The target was the RNA polymerase-binding transcription factor DksA from Pseudomonadota.

Target sequence: MSPLQLEYFRQQLLQWREDLVEESKQTIENLKDEVRDVGDEAERATRETENSLELRTRDRYRKLISKIDSTLKRVDSGDYGYCVDTGEEIGLDRLSARLTAERTLDAQERWEHLQKQMGD

Starting minibinder sequence: MSKIEKEIKKLKKKIKILFAIEEALYNAFLDMFDDNSSDNEDQTYETIKKKRKLKKFLFKAFFKTIRLLIKTIKELKKLKKKLQ

Folding the sequences together gives this model.
Amino acid sequence: MSPLQLEYFRQQLLQWREDLVEESKQTIENLKDEVRDVGDEAERATRETENSLELRTRDRYRKLISKIDSTLKRVDSGDYGYCVDTGEEIGLDRLSARLTAERTLDAQERWEHLQKQMGD
Amino acid sequence: MSKIEKEIKKLKKKIKILFAIEEALYNAFLDMFDDNSSDNEDQTYETIKKKRKLKKFLFKAFFKTIRLLIKTIKELKKLKKKLQ
């Protein structure tokens, strides 16, 4: 992968991270406003629903951002664009469709098949 | 059952459905976002463009569903206060 190609994917990942961070800020602010109102006679079930939504939403944003950051580390270390299982090139078409791809399509199919056999 | 109690029941059903939709959208977005083998092997420019478009749609739909959940919970709280 050329330095120019690598910089293209880095910028795509950074833009996606920025979009996700911005959207998460707006959503979390709305959730915080609803949670602050919970103490004024709200029923336990309604309060628990709001708290559960906030915690799940925060966790999902964290996981998505963590996946992008993990991919950016691979860009910085020079491992981006190469299969973690075989070392083969993943290919620009697959990387353009899935910025976070870590495996060739064939390697990903094998890995998923193994997970189904082991995951019960 | 009063009109208010019937509406509360409707909103509780709506919230349950919205949680299921939110989870489905998150999983569909994660499937498009994360690495997986569900794609066909055709990685043409047109297929990549369609996948990028779908990814943007799922991303927006996921957050829109969360905002609708917040709005619906707020409506439920208002109706419960009227019942008191």

All structures and binding outcomes reported here came from computation, and none was measured experimentally.

The first variant carried Arg67Leu and Lys81Ser, both in the binder's second helix, and was predicted to be deleterious. Arg67 had formed a salt bridge with the target's Glu23, which leucine cannot make, whereas Lys81 had no persistent partner. Loss of the charge pair was thus the likelier cause, although the variant could not be placed reliably on the target. The starting design remained the parent sequence.

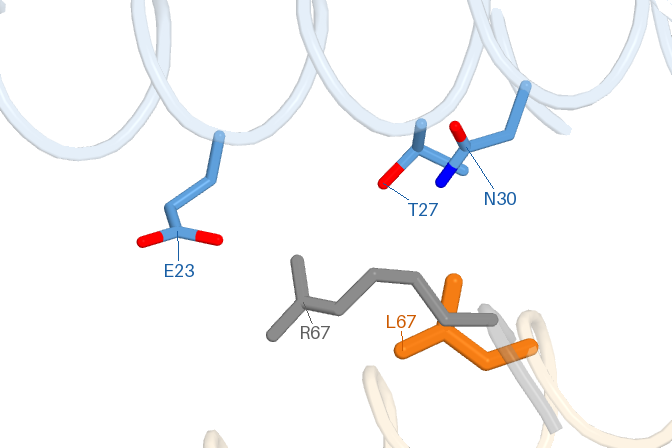
Arg67Leu near the target's Glu23, Thr27 and Asn30, with the old side chain in gray, the new one in orange and target residues in blue. The close-ups each come from a single predicted structure, whose polar contacts are dashed; a bond that most other predictions lack is treated as absent in the text.

Tyr26Asn, in the first helix, and Lys81Tyr were together computed to be strongly unfavorable. The ring of Tyr26 had rested against the target's Arg60 and Leu64, and a small, polar asparagine would cover little of that surface. This explanation remained an inference, since no dependable complex was obtained. Both mutations were discarded.

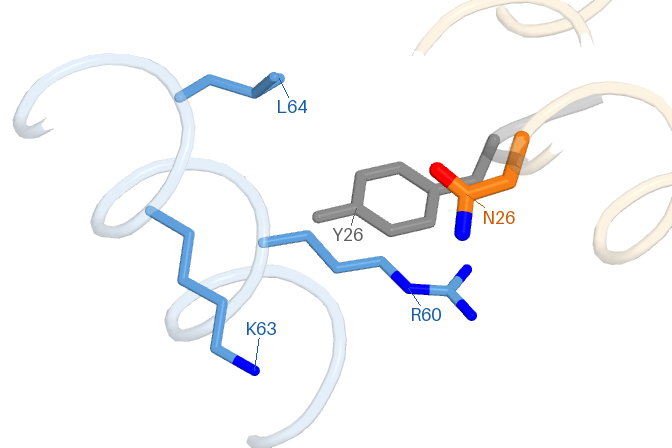
Tyr26Asn beside the target's Arg60, Lys63 and Leu64, with the variant superimposed on the parent pose.

The combination of Tyr26Phe, Gln43Tyr and Arg52Gln was predicted to be highly beneficial. Phe26 kept the ring contact with the target's Arg60 and Leu64. In the loop between the binder's helices, Gln43 had only grazed the target's Asp93, Arg94 and Ala97, but the broader tyrosine lay against them. In the second helix, Gln52 made a hydrogen bond to the backbone of the target's Ser96, which the arginine had hardly reached. The binder's Asn36 and Ser38 also gained hydrogen bonds to the target's Arg94 and Arg98, respectively. No single mutation could be credited, and all three entered the parent sequence.

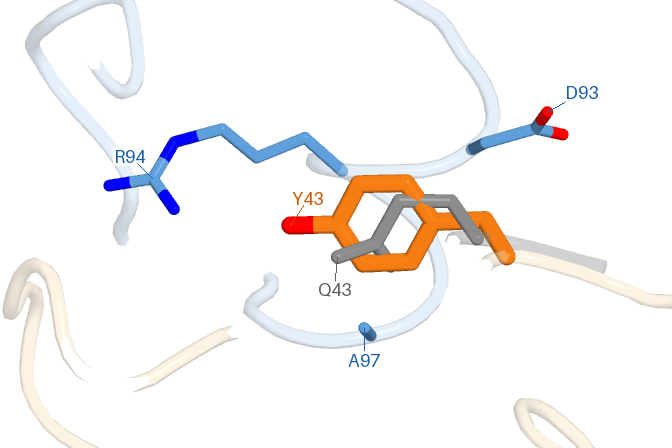
Gln43Tyr with the target's Asp93, Arg94 and Ala97.

A variant with Asp39Gly and Glu41Tyr in the loop and Ile48Trp in the second helix was computed to be markedly unfavorable. In the parent sequence, Asp39 had paired with the target's Arg94 and Arg98, Glu41 had touched its Leu105, and Ile48 had sat against its Asp93 and Ser96. Glycine removed the charge and tryptophan may have crowded the interface, but the modelled complex was too uncertain to distinguish these effects. The variant was not retained.

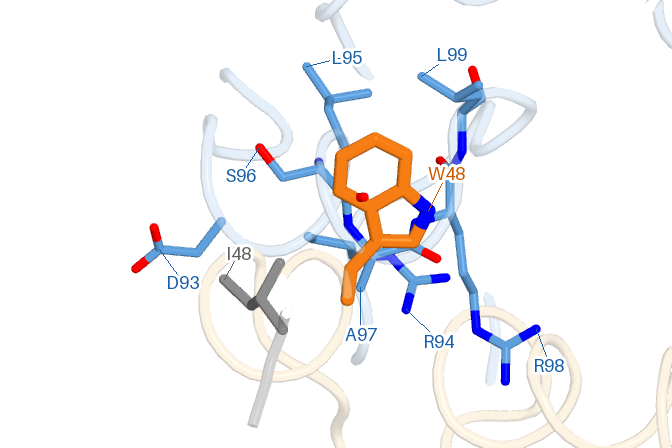
Ile48Trp beside target residues Asp93 through Leu99, with the variant superimposed on the parent pose.

Ser37Gly in the loop, paired with Lys55Gln in the second helix, was predicted to be neutral. Gly37 preserved a backbone hydrogen bond to the target's Glu112 but gave up the serine's other contacts with Gln108, Glu109 and Glu112. Like the lysine, Gln55 lay against the target's Trp16 and bonded to the backbone of its Ala97, suggesting that a positive charge was unnecessary there. The binder's Asn36 and Ser38 lost hydrogen bonds at no evident cost. The parent sequence was unchanged.

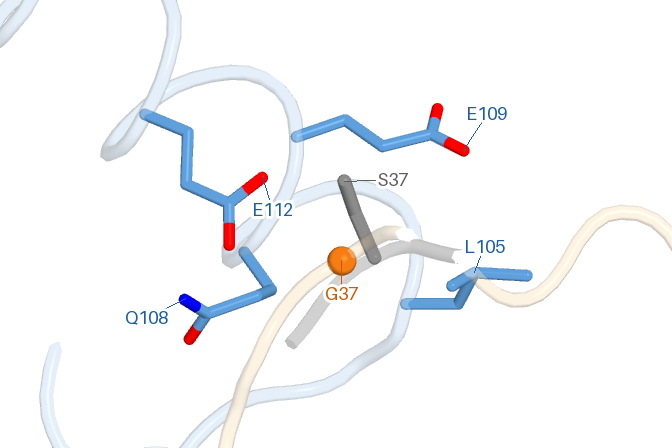
Ser37Gly with the target's Leu105, Gln108, Glu109 and Glu112.

Introducing Leu30Phe in the first helix along with Asp39Glu and Tyr43Thr was computed to be unfavorable. Phe30 made fuller contact with the target's Lys63 and Leu64 than leucine had. However, Glu39 retained the charge of aspartate without its salt bridges to the target's Arg94 and Arg98, and the short Thr43 reached only Asp93 of the patch that tyrosine had covered. The losses in the loop probably outweighed any gain from the new ring, and the variant was set aside.

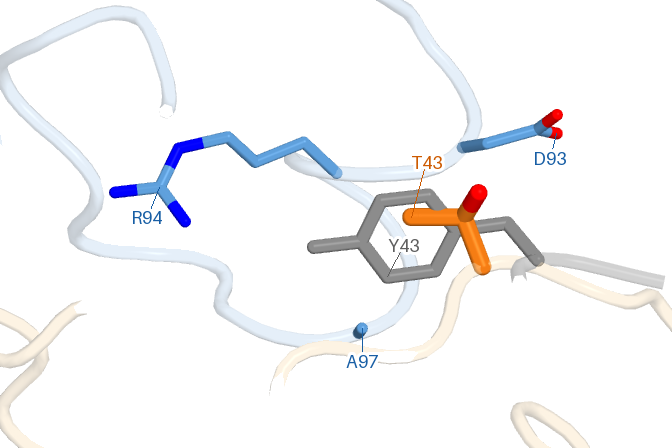
Tyr43Thr with the target's Asp93, Arg94 and Ala97.

Asp35Ala in the loop, with Ile48Leu and Arg67His, was predicted to be strongly deleterious. Asp35 had formed a salt bridge with the target's Arg94 and hydrogen bonds to the backbone of its Glu102 and Arg103. Alanine instead bonded to Arg94 through its backbone and touched Arg98 and Ala101. Leu48 shifted from the target's Asp93 and Ser96 to Ala97. The shorter, largely uncharged His67 lost the salt bridge to the target's Glu23 and only brushed Asn30. This agreed with the Arg67Leu variant, though neither isolated the arginine's contribution. None of the mutations was kept.

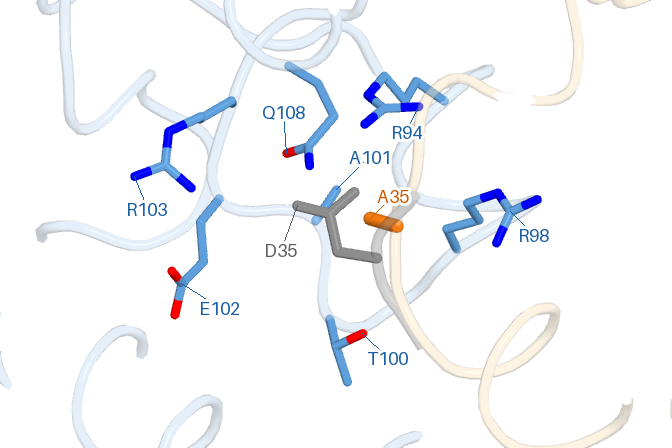
Asp35Ala with the target's Arg94, Arg98, Thr100 through Arg103, and Gln108.

For Ile48Thr with Lys55Thr, the predicted effect was neutral. Thr48 stayed against the target's Ser96 but left Asp93, while Thr55 still touched the target's Trp16 but no longer bonded to the backbone of Ala97. The binder's terminal Gln84 gained a hydrogen bond to the target's Asp40. Both positions appeared to tolerate a small polar side chain, and the parent sequence stood.

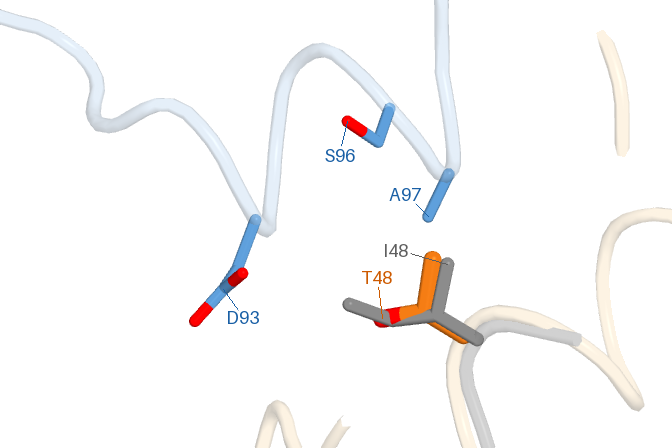
Ile48Thr with the target's Asp93, Ser96 and Ala97.

Tyr43Phe was next combined with Phe59Leu, in the second helix, and the pair was computed to be highly unfavorable. Phe59 had spanned the target's Trp16, Asp19, Leu20 and Glu23, a surface that leucine would be expected to fill less completely. Tyr43Phe kept the ring but removed its hydroxyl group. Without a trustworthy model of the complex, the penalty could not be assigned to either mutation, and both were dropped.

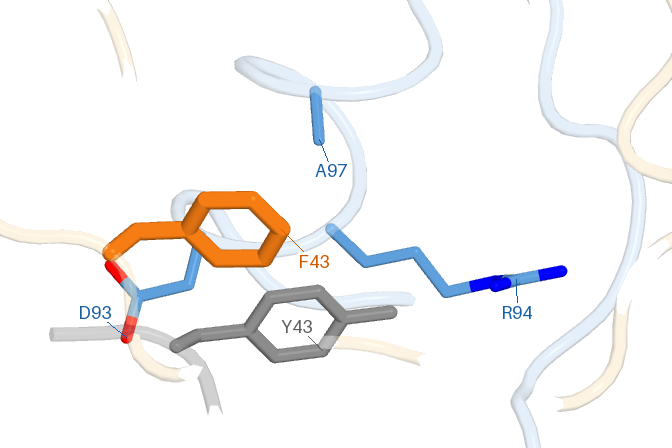
Tyr43Phe with the target's Asp93, Arg94 and Ala97.

The variant carrying Leu30Trp and Gln52Asn was predicted to be beneficial. Where leucine had scarcely met the target's Lys63 and Leu64, tryptophan lay against both and extended to Lys67, as suits a large ring beside the hydrocarbon stems of lysines. Asn52 preserved the hydrogen bond to the backbone of the target's Ser96. Elsewhere, the binder's Lys56 gained a salt bridge with the target's Asp19, and the loop traded the hydrogen bonds of its Asn36 for one between its Ser38 and the target's Glu112. The added ring contact was a plausible, though not isolated, source of the gain. This variant became the parent sequence.

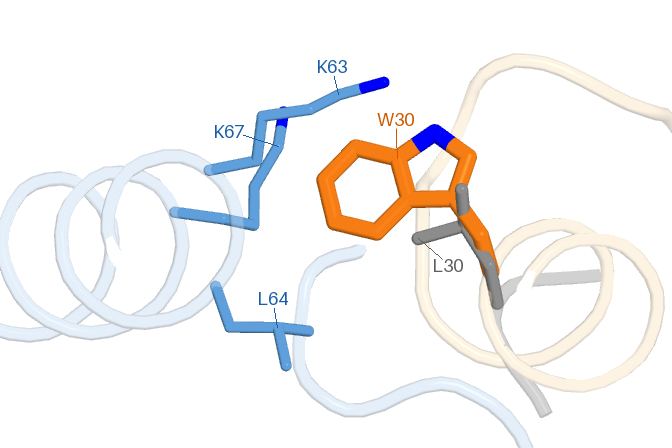
Leu30Trp with the target's Lys63, Leu64 and Lys67.

Phe33Ala, at the end of the first helix, together with Phe59Gln was computed to be severely unfavorable. Phe33 had nestled among the target's Trp16, Leu64, Lys67, Ile68 and Thr100, whereas alanine retained only the Trp16 contact and a backbone hydrogen bond to Thr100. Gln59 replaced the broad contact of phenylalanine with a hydrogen bond to Trp16, and the binder's Lys55 and Lys56 also lost their hold on that residue. Stripping nonpolar surface from around the target's tryptophan probably explained the result. The variant was rejected.

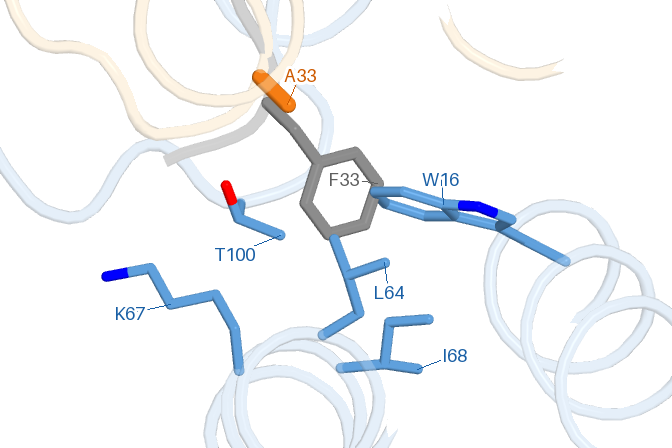
Phe33Ala with the target's Trp16, Leu64, Lys67, Ile68 and Thr100.

Two loop mutations, Asp35Gly and Asp39Asn, were jointly predicted to be neutral. Gly35 lacked the aspartate's salt bridge to the target's Arg94 but made backbone hydrogen bonds to Arg94 and Thr100. Asp39 no longer had a stable partner in this parent sequence, while Asn39 bonded through its backbone to the target's Arg98. The binder's Glu41 also formed a new salt bridge with Arg94. The loop appeared to compensate by rearranging, so Asp35 was not indispensable. Neither mutation was carried forward.

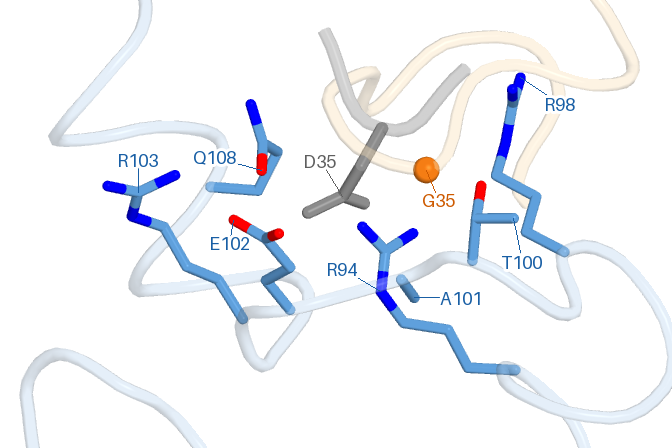
Asp35Gly with the target's Arg94, Arg98, Thr100 through Arg103, and Gln108.

The charge reversals Glu41Lys and Lys56Glu likewise had a neutral predicted effect. Lys41 kept the contact with the target's Leu105 and removed a like-charge pairing with its Glu109. In the second helix, Glu56 lost the salt bridge to the target's Asp19 and most of its contact with Trp16. These effects may have cancelled, or each may have been small. The parent sequence was retained.

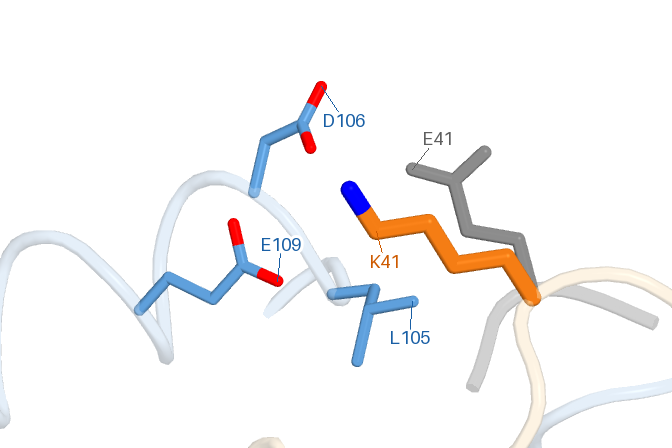
Glu41Lys with the target's Leu105, Asp106 and Glu109.

Met32Phe, Phe33Met and Lys55Arg were computed to be unfavorable in combination. At the end of the first helix, Phe32 made only the backbone hydrogen bond to the target's Arg98 that methionine had made. Met33 reached most of the phenylalanine's partners but no longer lay against the target's Thr100. Arg55 lost the bond to the target's Ala97, and the binder's Lys56 disengaged from Trp16 and Asp19. Since similar losses at positions 55 and 56 had been tolerated, a poorer fit of the flexible methionine at position 33 was a reasonable suspect. The variant was not adopted.

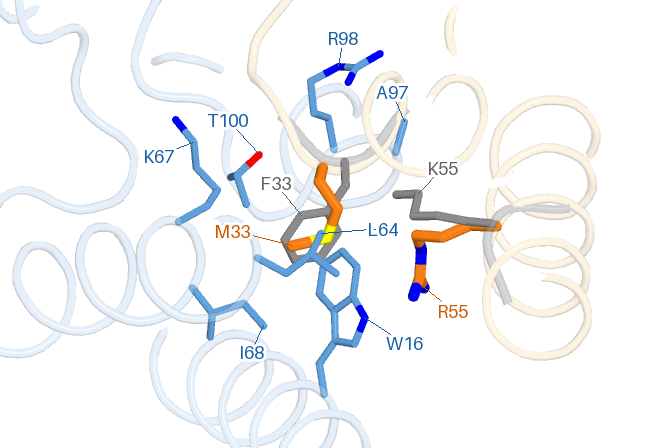
Phe33Met and Lys55Arg with the target's Trp16, Leu64, Lys67, Ile68, Ala97, Arg98 and Thr100.

The reversion Phe26Tyr, accompanied by Phe59Gly, was predicted to be strongly deleterious. No reliable binding mode emerged. Tyrosine at position 26 had contacted the target's Arg60 and Leu64 in the starting design, so suspicion fell mainly on glycine, which removed the ring beside the target's Trp16 and Leu20 and could also destabilize the helix. Both phenylalanines stayed in the parent sequence.

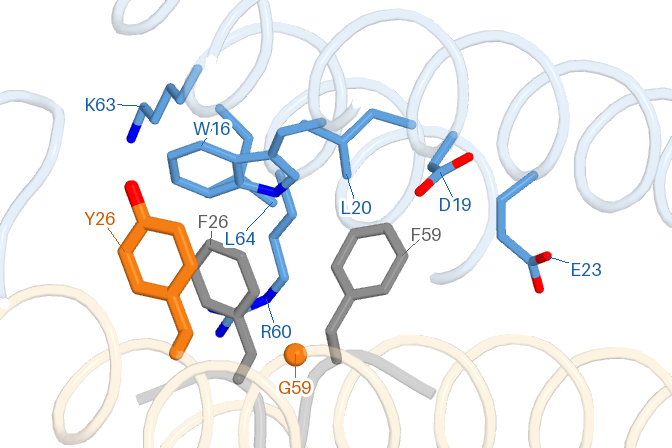
Phe26Tyr and Phe59Gly with the target's Trp16, Asp19, Leu20, Glu23, Arg60, Lys63 and Leu64.

A variant bearing Phe33Ala, Asp34Asn and Asp35Gly was computed to be unfavorable. Ala33 made only marginal contact with the target. In the loop, Asn34 kept a backbone hydrogen bond to the target's Arg98 but lost the salt bridge to its Lys67, and Gly35 again bonded to Arg94 and Thr100. Because Asp35Gly had been tolerated alongside Asp39Asn, the missing ring and the broken Lys67 pairing were the likelier causes. These mutations were discarded.

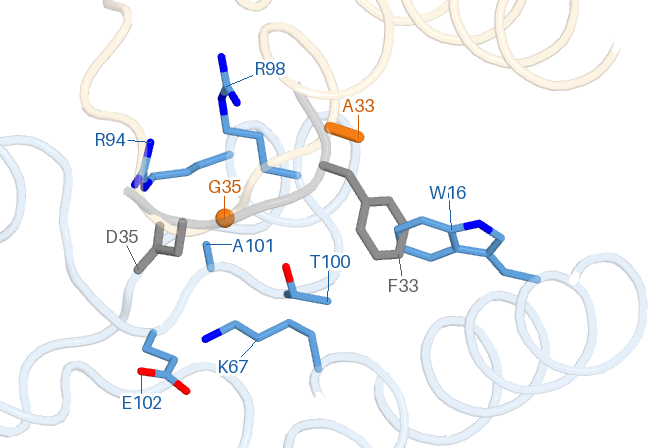
Asp35Gly and Phe33Ala with the target's Trp16, Lys67, Arg94, Arg98, Thr100, Ala101 and Glu102.

The best design overall carried Tyr26Phe, Leu30Trp, Gln43Tyr and Arg52Asn. It was computed to be far more favorable than the starting design, and its interface was modelled with confidence.

Final sequence: MSKIEKEIKKLKKKIKILFAIEEALFNAFWDMFDDNSSDNEDYTYETIKKKNKLKKFLFKAFFKTIRLLIKTIKELKKLKKKLQ

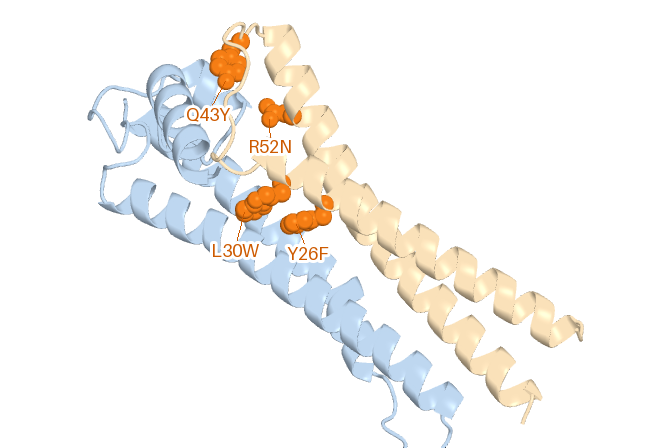
The final complex, with the target in pale blue, the binder in pale orange and side chains that differ from the start as orange spheres.

The predictions favored aromatic side chains on the target's nonpolar patches: the binder's Phe33 and Phe59 around the target's Trp16, Leu20 and Ile68, Phe26 and Trp30 along its Arg60 to Lys67 stretch, and Tyr43 over its Asp93, Arg94 and Ala97. They also favored the binder's Arg67 opposite the target's Glu23, probably Asp34 opposite its Lys67, and an amide at position 52 within reach of its Ser96 backbone. Binder positions 37, 41, 55 and 56 accepted some substitutions, as did 35 and 39 when changed together, and position 48 tolerated threonine but fared poorly in variants with leucine or tryptophan. Because every variant combined mutations, these assignments remained inferences. The changes most consistently disfavored in the predictions were replacing Phe33, Phe59 or Tyr43 and removing the positive charge at position 67.